The binder, a nanobody, covers a helical surface and nearby loops of a MIP18 family-like domain-containing protein from Methanobrevibacter, where charged side chains mix with hydrophobic ones. All structures are models, and all outcomes are predictions calculated from them rather than measurements.

Target sequence: MSEDIVSDIRNAIYPVLDPHMGISVIDMGIVQSIDVNDGVADIVIKPTNPACMSITRVAVQVKELAGRVEGVDKVHVKIIEHAMADTLNEMINRD

Starting nanobody: QVQLVESGGGLVQAGGSLRLSCGASGTIDSLALMGWYRQASGKQRELVASILDNGYAEYADSVKGRFTISRDNAKNTVYLQMNSLKPEDTAVYYCKAIEFDPDLLYEYWGQGTQVTVSS

A model of the two together, with the target as the first chain:
């Protein structure tokens, strides 16, 4: 069940591209993990460069597309290994 | 700060076409996503179509093959070409944009434009 939802999320966010390389964030390894518990999707993303501000665009697009998947009630995106991670995570996950 | 202005709504007979436009004022290069939502009387607002800054478009199943979303990044404008309109497409159509500027991460909505499809 949760494996099927995780696969659906991965497919849904595949069109999100790294803005510099034009390659899917899935293929780039930017998406580190996808976990779903009780309809809450927790997605961890890691920029290729710890100062890259384009990660905010990626995070927004990931959150929006993942939230459209059936069985997903809420999306929490966590940016790791970024110089401004705490600030960005607060902004991205604001409801 | 972004302001969204929709235009192109109106009354049309079933089978007809309309083209909606949504212009973003304030000249902004950071819009991560733009899209169209609609709300029929007494119903919840629903996604119609969205488009990423990379051109990837997504459509509600009910409009696939009939509606086309497109984006002119130079004008910060999104369009919705609506063909083969049906009475069930009657709704207020809202433009949405999401800014990804880290200091000003905002979700923006337009005022809405009425589309009425008569049988």
């Amino acid at each position: 069940m949760s494996e099927d939802i995780v696969s659906d999320i991965r497919n849904a966010i595949y069109p999100v591209l790294d803005p510099h390389m034009g390659i899917s964030v899935i293929d780039m390894g930017i998406v580190q993990s996808i976990d779903v518990n009780d309809g809450v999707a927790d997605i961890v993303i890691k920029p290729t460069n710890p100062a890259c501000m384009s990660i905010t665009r990626v995070a927004v697009q990931v959150k929006e597309l993942a939230g459209r998947v059936e069985g997903v009630d809420k999306v929490h995106v966590k940016i790791i290994e970024h110089a401004m991670a705490d600030t960005l995570n607060e902004m991205i996950n604001r409801d | 700060q972004v302001q969204l202005v929709e235009s192109g709504g109106g009354l049309v007979q079933a089978g007809g076409s309309l083209r909606l436009s949504c212009g973003a004022s304030g000249t902004i290069d950071s819009l991560a996503l733009m899209g169209w939502y609609r709300q029929a009387s007494g119903k919840q607002r629903e996604l119609v179509a969205s488009i990423l800054d990379n051109g990837y478009a997504e459509y509600a199943d009910s409009v696939k093959g009939r509606f086309t979303i497109s984006r002119d990044n130079a004008k910060n404008t999104v369009y919705l070409q609506m063909n083969s309109l049906k009475p069930e497409d009657t709704a207020v159509y809202y433009c949405k944009a999401i800014e990804f500027d880290p200091d000003l991460l905002y979700e923006y909505w337009g005022q809405g434009t009425q589309v009425t499809v008569s049988s």

Numbering is sequential along each chain, not by an antibody scheme. Residues belong to the binder unless assigned to the target.

## Design 1

Problem: How does Ala32→Tyr/Ser50→Tyr/Asn54→Leu, in CDR1 and CDR2, compare with the start?

Solution: It scores far below, with no reliable binding geometry. The original residues hydrogen-bond to target Gln61, Arg68 and Pro15, respectively. Added bulk may disrupt these bonds, but no single mutation can be blamed.

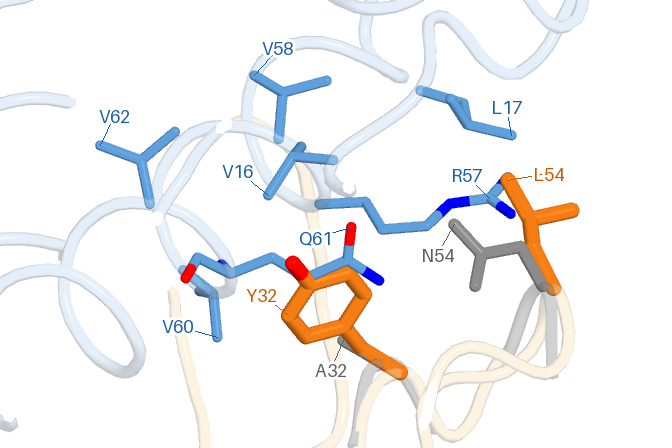
Ala32→Tyr/Asn54→Leu on the earlier pose near target Leu17 and Gln61, with old side chains gray, new ones orange and target residues blue. In every panel, a dashed line is a polar contact in that particular model; the text counts only contacts that most of the models share.

## Design 2

Problem: What does Phe100→Pro do in CDR3?

Solution: The calculation favors it. Phenylalanine lies against target Thr56 and Val60; proline rests on target Arg57 and makes a backbone hydrogen bond to Thr56. Ser30 and Pro102 also gain contacts, suggesting that the rigid ring sets a better loop shape. This becomes the best design so far.

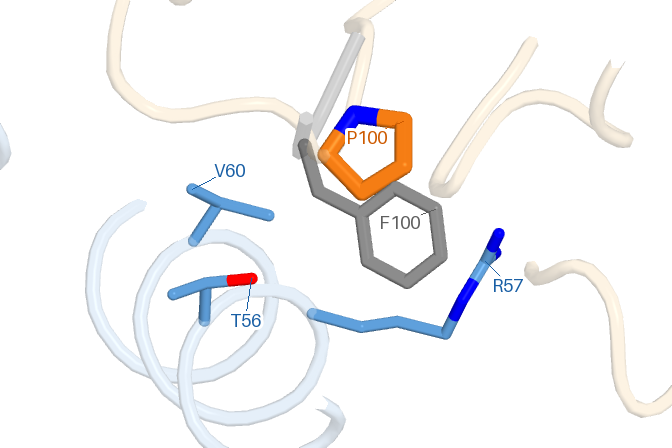
Phe100→Pro beside target Thr56, Arg57 and Val60.

## Design 3

Problem: How does Ser30→Leu/Leu33→Glu/Lys96→Leu, in CDR1 and CDR3, fare?

Solution: It is strongly disfavored, and its placement is uncertain. Removing Lys96 eliminates a salt bridge to target Glu64, while Glu33 could bring a like charge near that acid. Either might contribute, as might the change at 30.

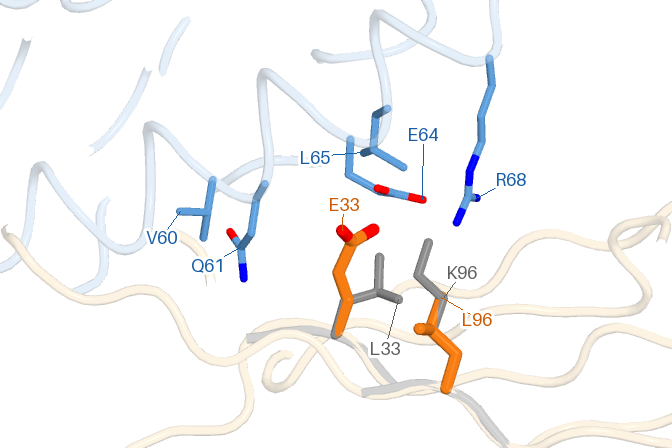
Leu33→Glu/Lys96→Leu on the earlier pose near target Glu64, Leu65 and Arg68.

## Design 4

Problem: What follows from Leu52→Phe in CDR2?

Solution: The design scores far below the best so far. Both side chains touch target Gln61 and Leu65, but Asn54 loses its hold on target Pro15 and Leu17. The larger ring probably shifts CDR2.

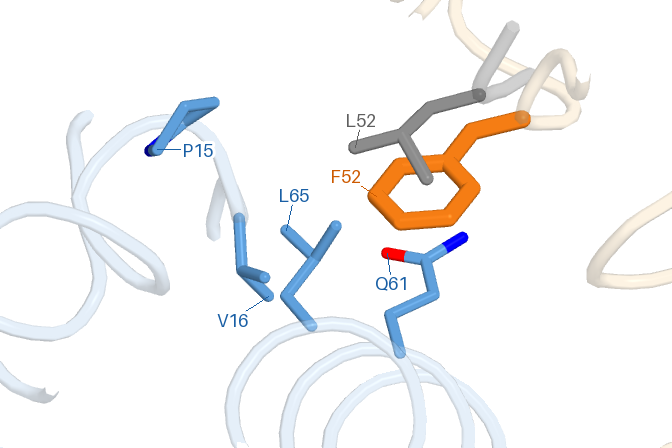
Leu52→Phe near target Gln61 and Leu65.

## Design 5

Problem: What is the effect of Ala32→Gln in CDR1?

Solution: The calculation strongly disfavors it and finds no dependable pose. Alanine's backbone bonds to target Gln61, a close approach that may leave little room for a longer side chain.

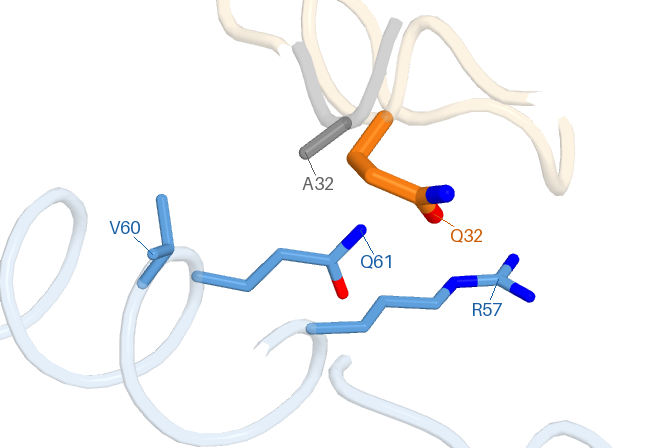
Ala32→Gln near target Arg57, Val60 and Gln61.

## Design 6

Problem: How does Leu31→Ile in CDR1 compare?

Solution: It scores below the best design so far. Leucine only grazes target Arg57. Isoleucine bonds to that arginine through its backbone, but Ser30 stops doing so; this exchange does not clearly explain the decline.

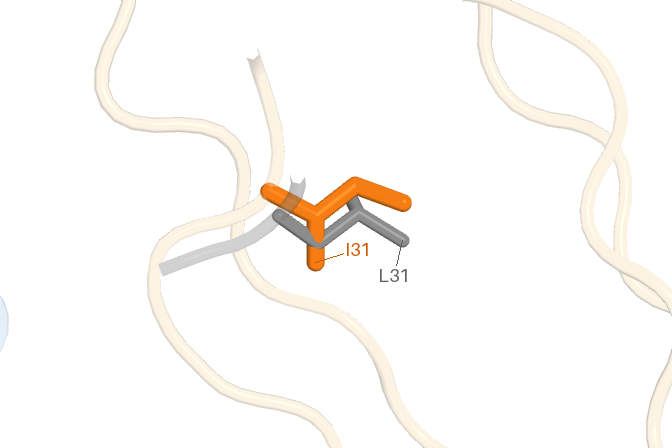
Close-up of Leu31→Ile.

## Design 7

Problem: What comes of Ala32→Val/Tyr56→Arg/Pro100→Val, spanning the three CDRs?

Solution: The combination is heavily disfavored, with no trustworthy pose. The replaced residues meet target Gln61, Pro15 and the Thr56–Arg57 pair, respectively. Crowding, lost ring packing and a looser CDR3 are all possible causes.

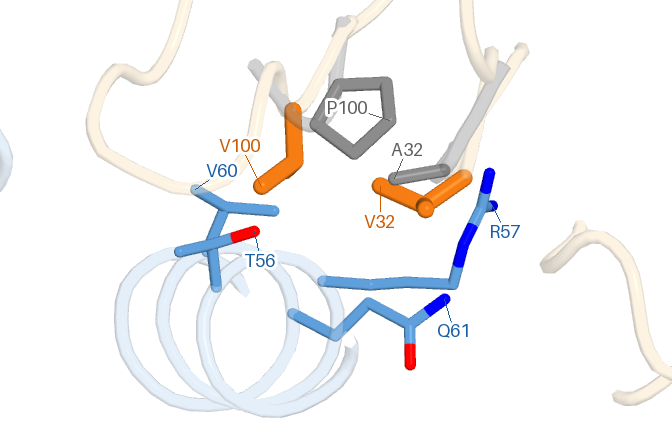
Ala32→Val/Pro100→Val on the earlier pose near target Thr56, Arg57 and Gln61.

## Design 8

Problem: How does CDR2 respond to Leu52→Ile?

Solution: This design is disfavored. Isoleucine keeps the contact with target Gln61 but loses that with Leu65. Together with phenylalanine, this suggests that the site needs leucine's shape as well as its hydrophobicity.

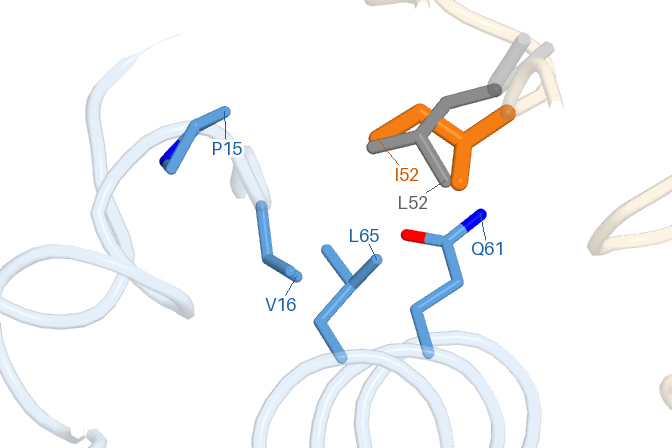
Leu52→Ile near target Gln61 and Leu65.

## Design 9

Problem: What does Leu105→Glu do in CDR3?

Solution: It scores about level and is not kept. Leucine brushes target Met91 and Ile92, while glutamate brushes target Arg94. Glu99 gains a salt bridge to target Arg57, but Pro100 and Pro102 let go of target Thr56, so the changes may cancel.

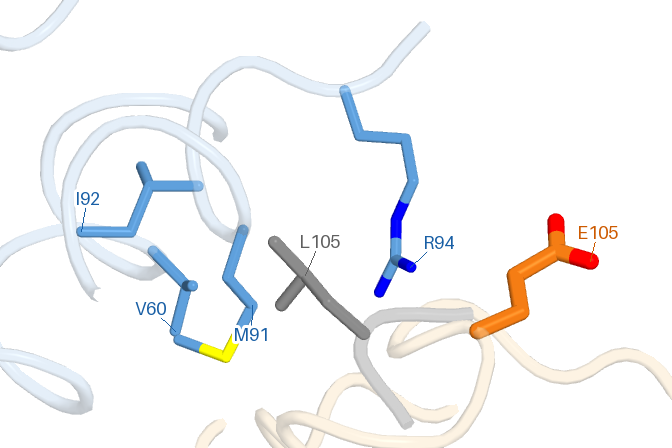
Leu105→Glu near target Met91, Ile92 and Arg94.

## Design 10

Problem: How does Ser30→Phe in CDR1 fare?

Solution: It scores below the best design so far. A backbone hydrogen bond to target Arg57 gives way to packing against that residue, and Leu52 and Pro102 lose contacts. The ring apparently does not compensate.

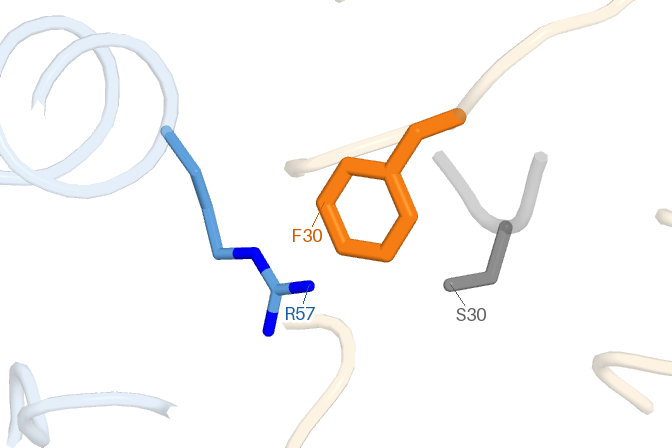
Ser30→Phe beside target Arg57.

## Design 11

Problem: What results from Leu31→Glu/Ala32→Leu/Glu107→Asn, in CDR1 and CDR3?

Solution: The calculation strongly disfavors the set. Leu32 keeps its backbone bond and adds packing on target Arg57 and Val60, Asn107 removes a like charge near target Glu64, and Glu31 finds no stable partner. However, Ser30 and Pro100 lose their backbone bonds, perhaps because the bulkier residue 32 displaces the loops. The separate effects are unknown.

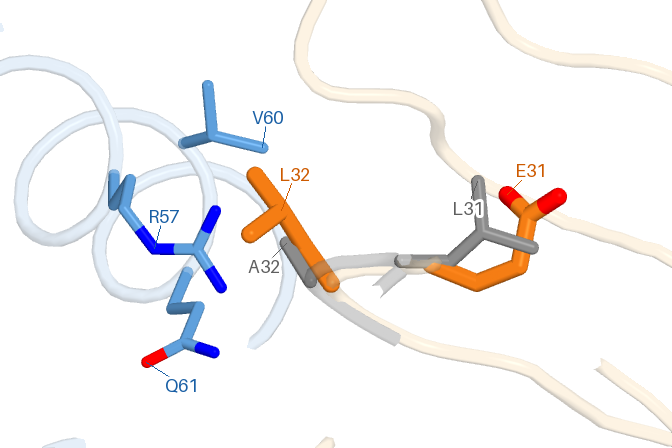
Ala32→Leu/Leu31→Glu near target Arg57, Val60 and Gln61.

## Design 12

Problem: What happens with Pro100→Asp in CDR3?

Solution: It is disfavored. Aspartate retains proline's contacts and adds a salt bridge to target Arg57, yet Pro102 leaves target Thr56 and Leu52 leaves target Leu65. Proline's shaping of the loop may be worth more than the charge pair.

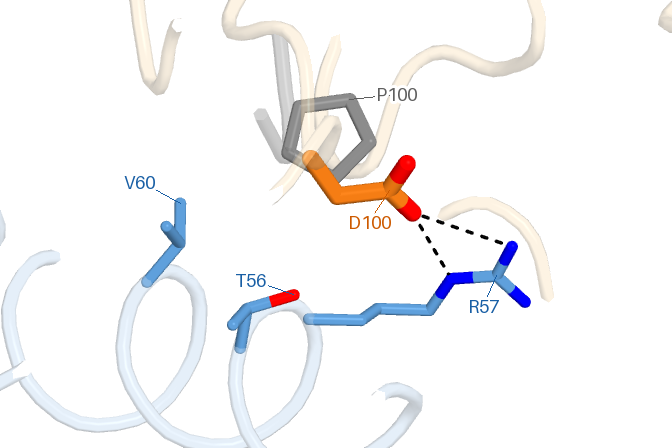
Pro100→Asp beside target Thr56 and Arg57.

## Design 13

Problem: How does Asn54→Asp/Tyr56→Asn/Pro102→Arg, in CDR2 and CDR3, compare?

Solution: It scores far below the best so far, without a convincing docked structure. Aspartate cannot donate asparagine's side-chain hydrogen bond to the backbone of target Pro15. The rings that contact target Pro15, Thr56 and Met91 also disappear, so the cause may be shared.

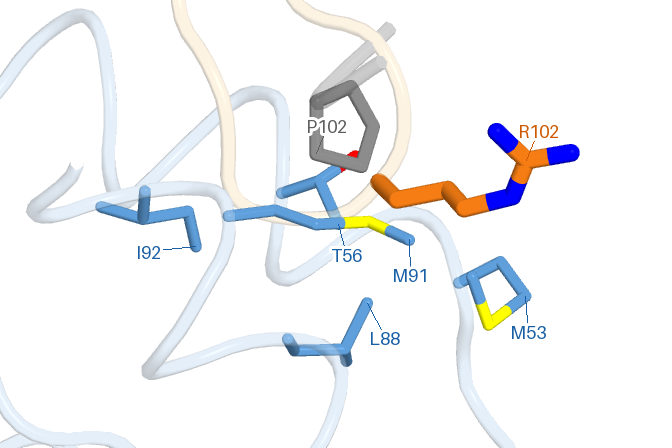
Pro102→Arg on the earlier pose near target Thr56, Leu88 and Met91.

## Design 14

Problem: What is the effect of Leu33→Met/Glu99→Asn/Asp103→Asn, in CDR1 and CDR3?

Solution: It scores above the best design so far and replaces it. Flexible methionine settles against target Glu64 and Leu65, which leucine only skims. Asn99 lightly touches target Val60, where glutamate has no lasting contact, and residue 103 loosens against target Met91. Better packing or reduced negative charge could explain the gain; neither is tested alone.

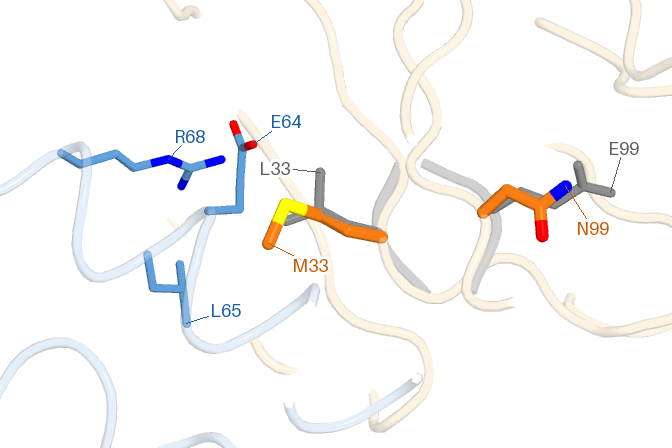
Leu33→Met/Glu99→Asn near target Glu64, Leu65 and Arg68.

## Design 15

Problem: What does Leu104→Gly do in CDR3?

Solution: The calculation favors it, and it is carried forward. Leucine has no persistent partner, whereas glycine makes a backbone hydrogen bond to target Arg94. Its conformational freedom probably lets the loop turn toward that residue.

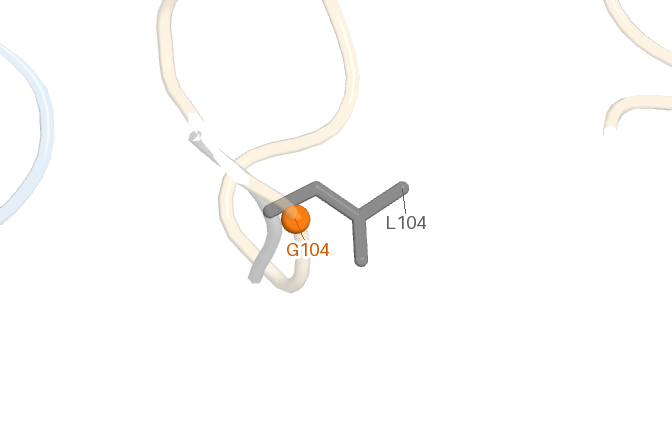
Close-up of Leu104→Gly.

## Design 16

Problem: How does Asn99→Phe in CDR3 fare?

Solution: It is strongly disfavored. Asparagine's light touch on target Val60 vanishes, and the ring finds no partner. Ser30's bond and Asp53's packing with target Arg57 are lost too, suggesting that the bulk disturbs neighboring loops.

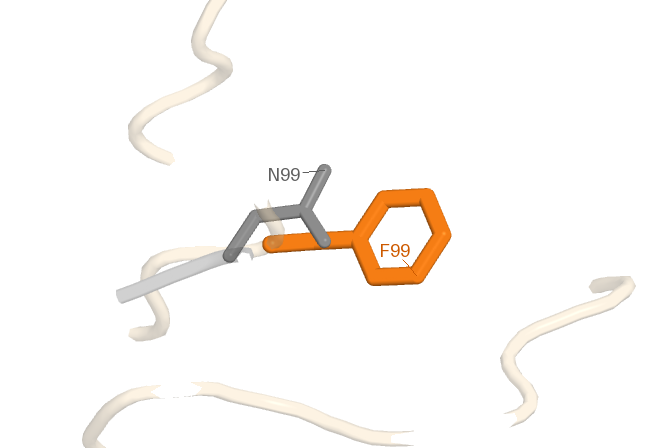
Close-up of Asn99→Phe.

## Design 17

Problem: What follows from Tyr56→Leu in CDR2?

Solution: It scores far below the best design so far. Both residues lie against target Pro15, so the contacts do not explain the drop. A flat aromatic ring may simply cover proline better.

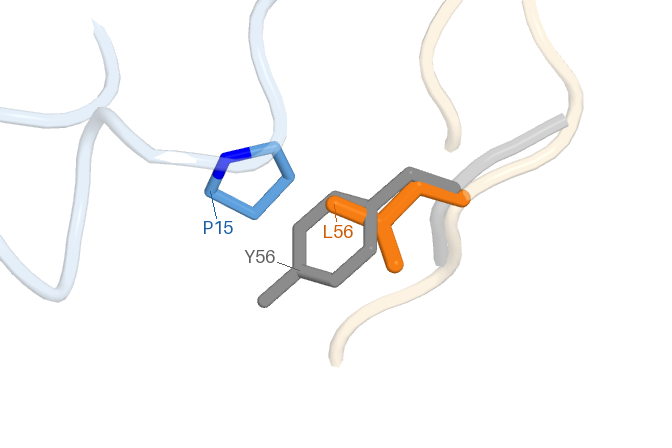
Tyr56→Leu beside target Pro15.

## What the predictions favor

Design 15 is best overall. It carries Leu33→Met/Glu99→Asn/Phe100→Pro/Asp103→Asn/Leu104→Gly, has a confidently modelled interface and scores far above the start.

Final nanobody: QVQLVESGGGLVQAGGSLRLSCGASGTIDSLAMMGWYRQASGKQRELVASILDNGYAEYADSVKGRFTISRDNAKNTVYLQMNSLKPEDTAVYYCKAINPDPNGLYEYWGQGTQVTVSS

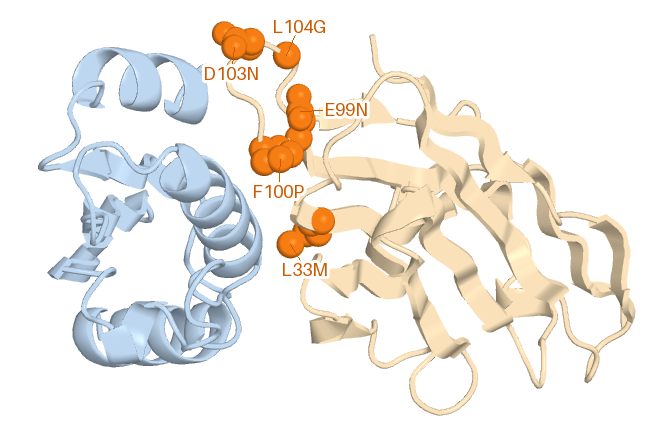
The final complex, with the target pale blue, the binder pale orange and side chains that differ from the start as orange spheres.

The modelled interface centers on the target helix from Thr56 to Arg68. Its charges meet opposite ones: binder Asp53 pairs with target Arg57, Glu58 with Arg68, and Lys96 with Glu64. Binder Ile98 and Tyr106 cover target Val60 and Glu64. These binder residues are mostly untested by mutation.

Against this helix, the predictions favor small residues at binder positions 30 and 32, whose backbones bond to target Arg57 and Gln61, and leucine at 52. Methionine at 33 has support only in combination. At the target's Pro15 loop, they favor an aromatic ring at binder position 56, with Asn54 supplying a hydrogen bond. In CDR3, they favor proline at 100 and glycine at 104, presenting backbone to target Thr56 and Arg94.

The changes to avoid are added bulk at binder positions 30, 32, 52 and 99, and isoleucine at 31 or 52. Even a new salt bridge brings no predicted benefit here when existing contacts are lost with it.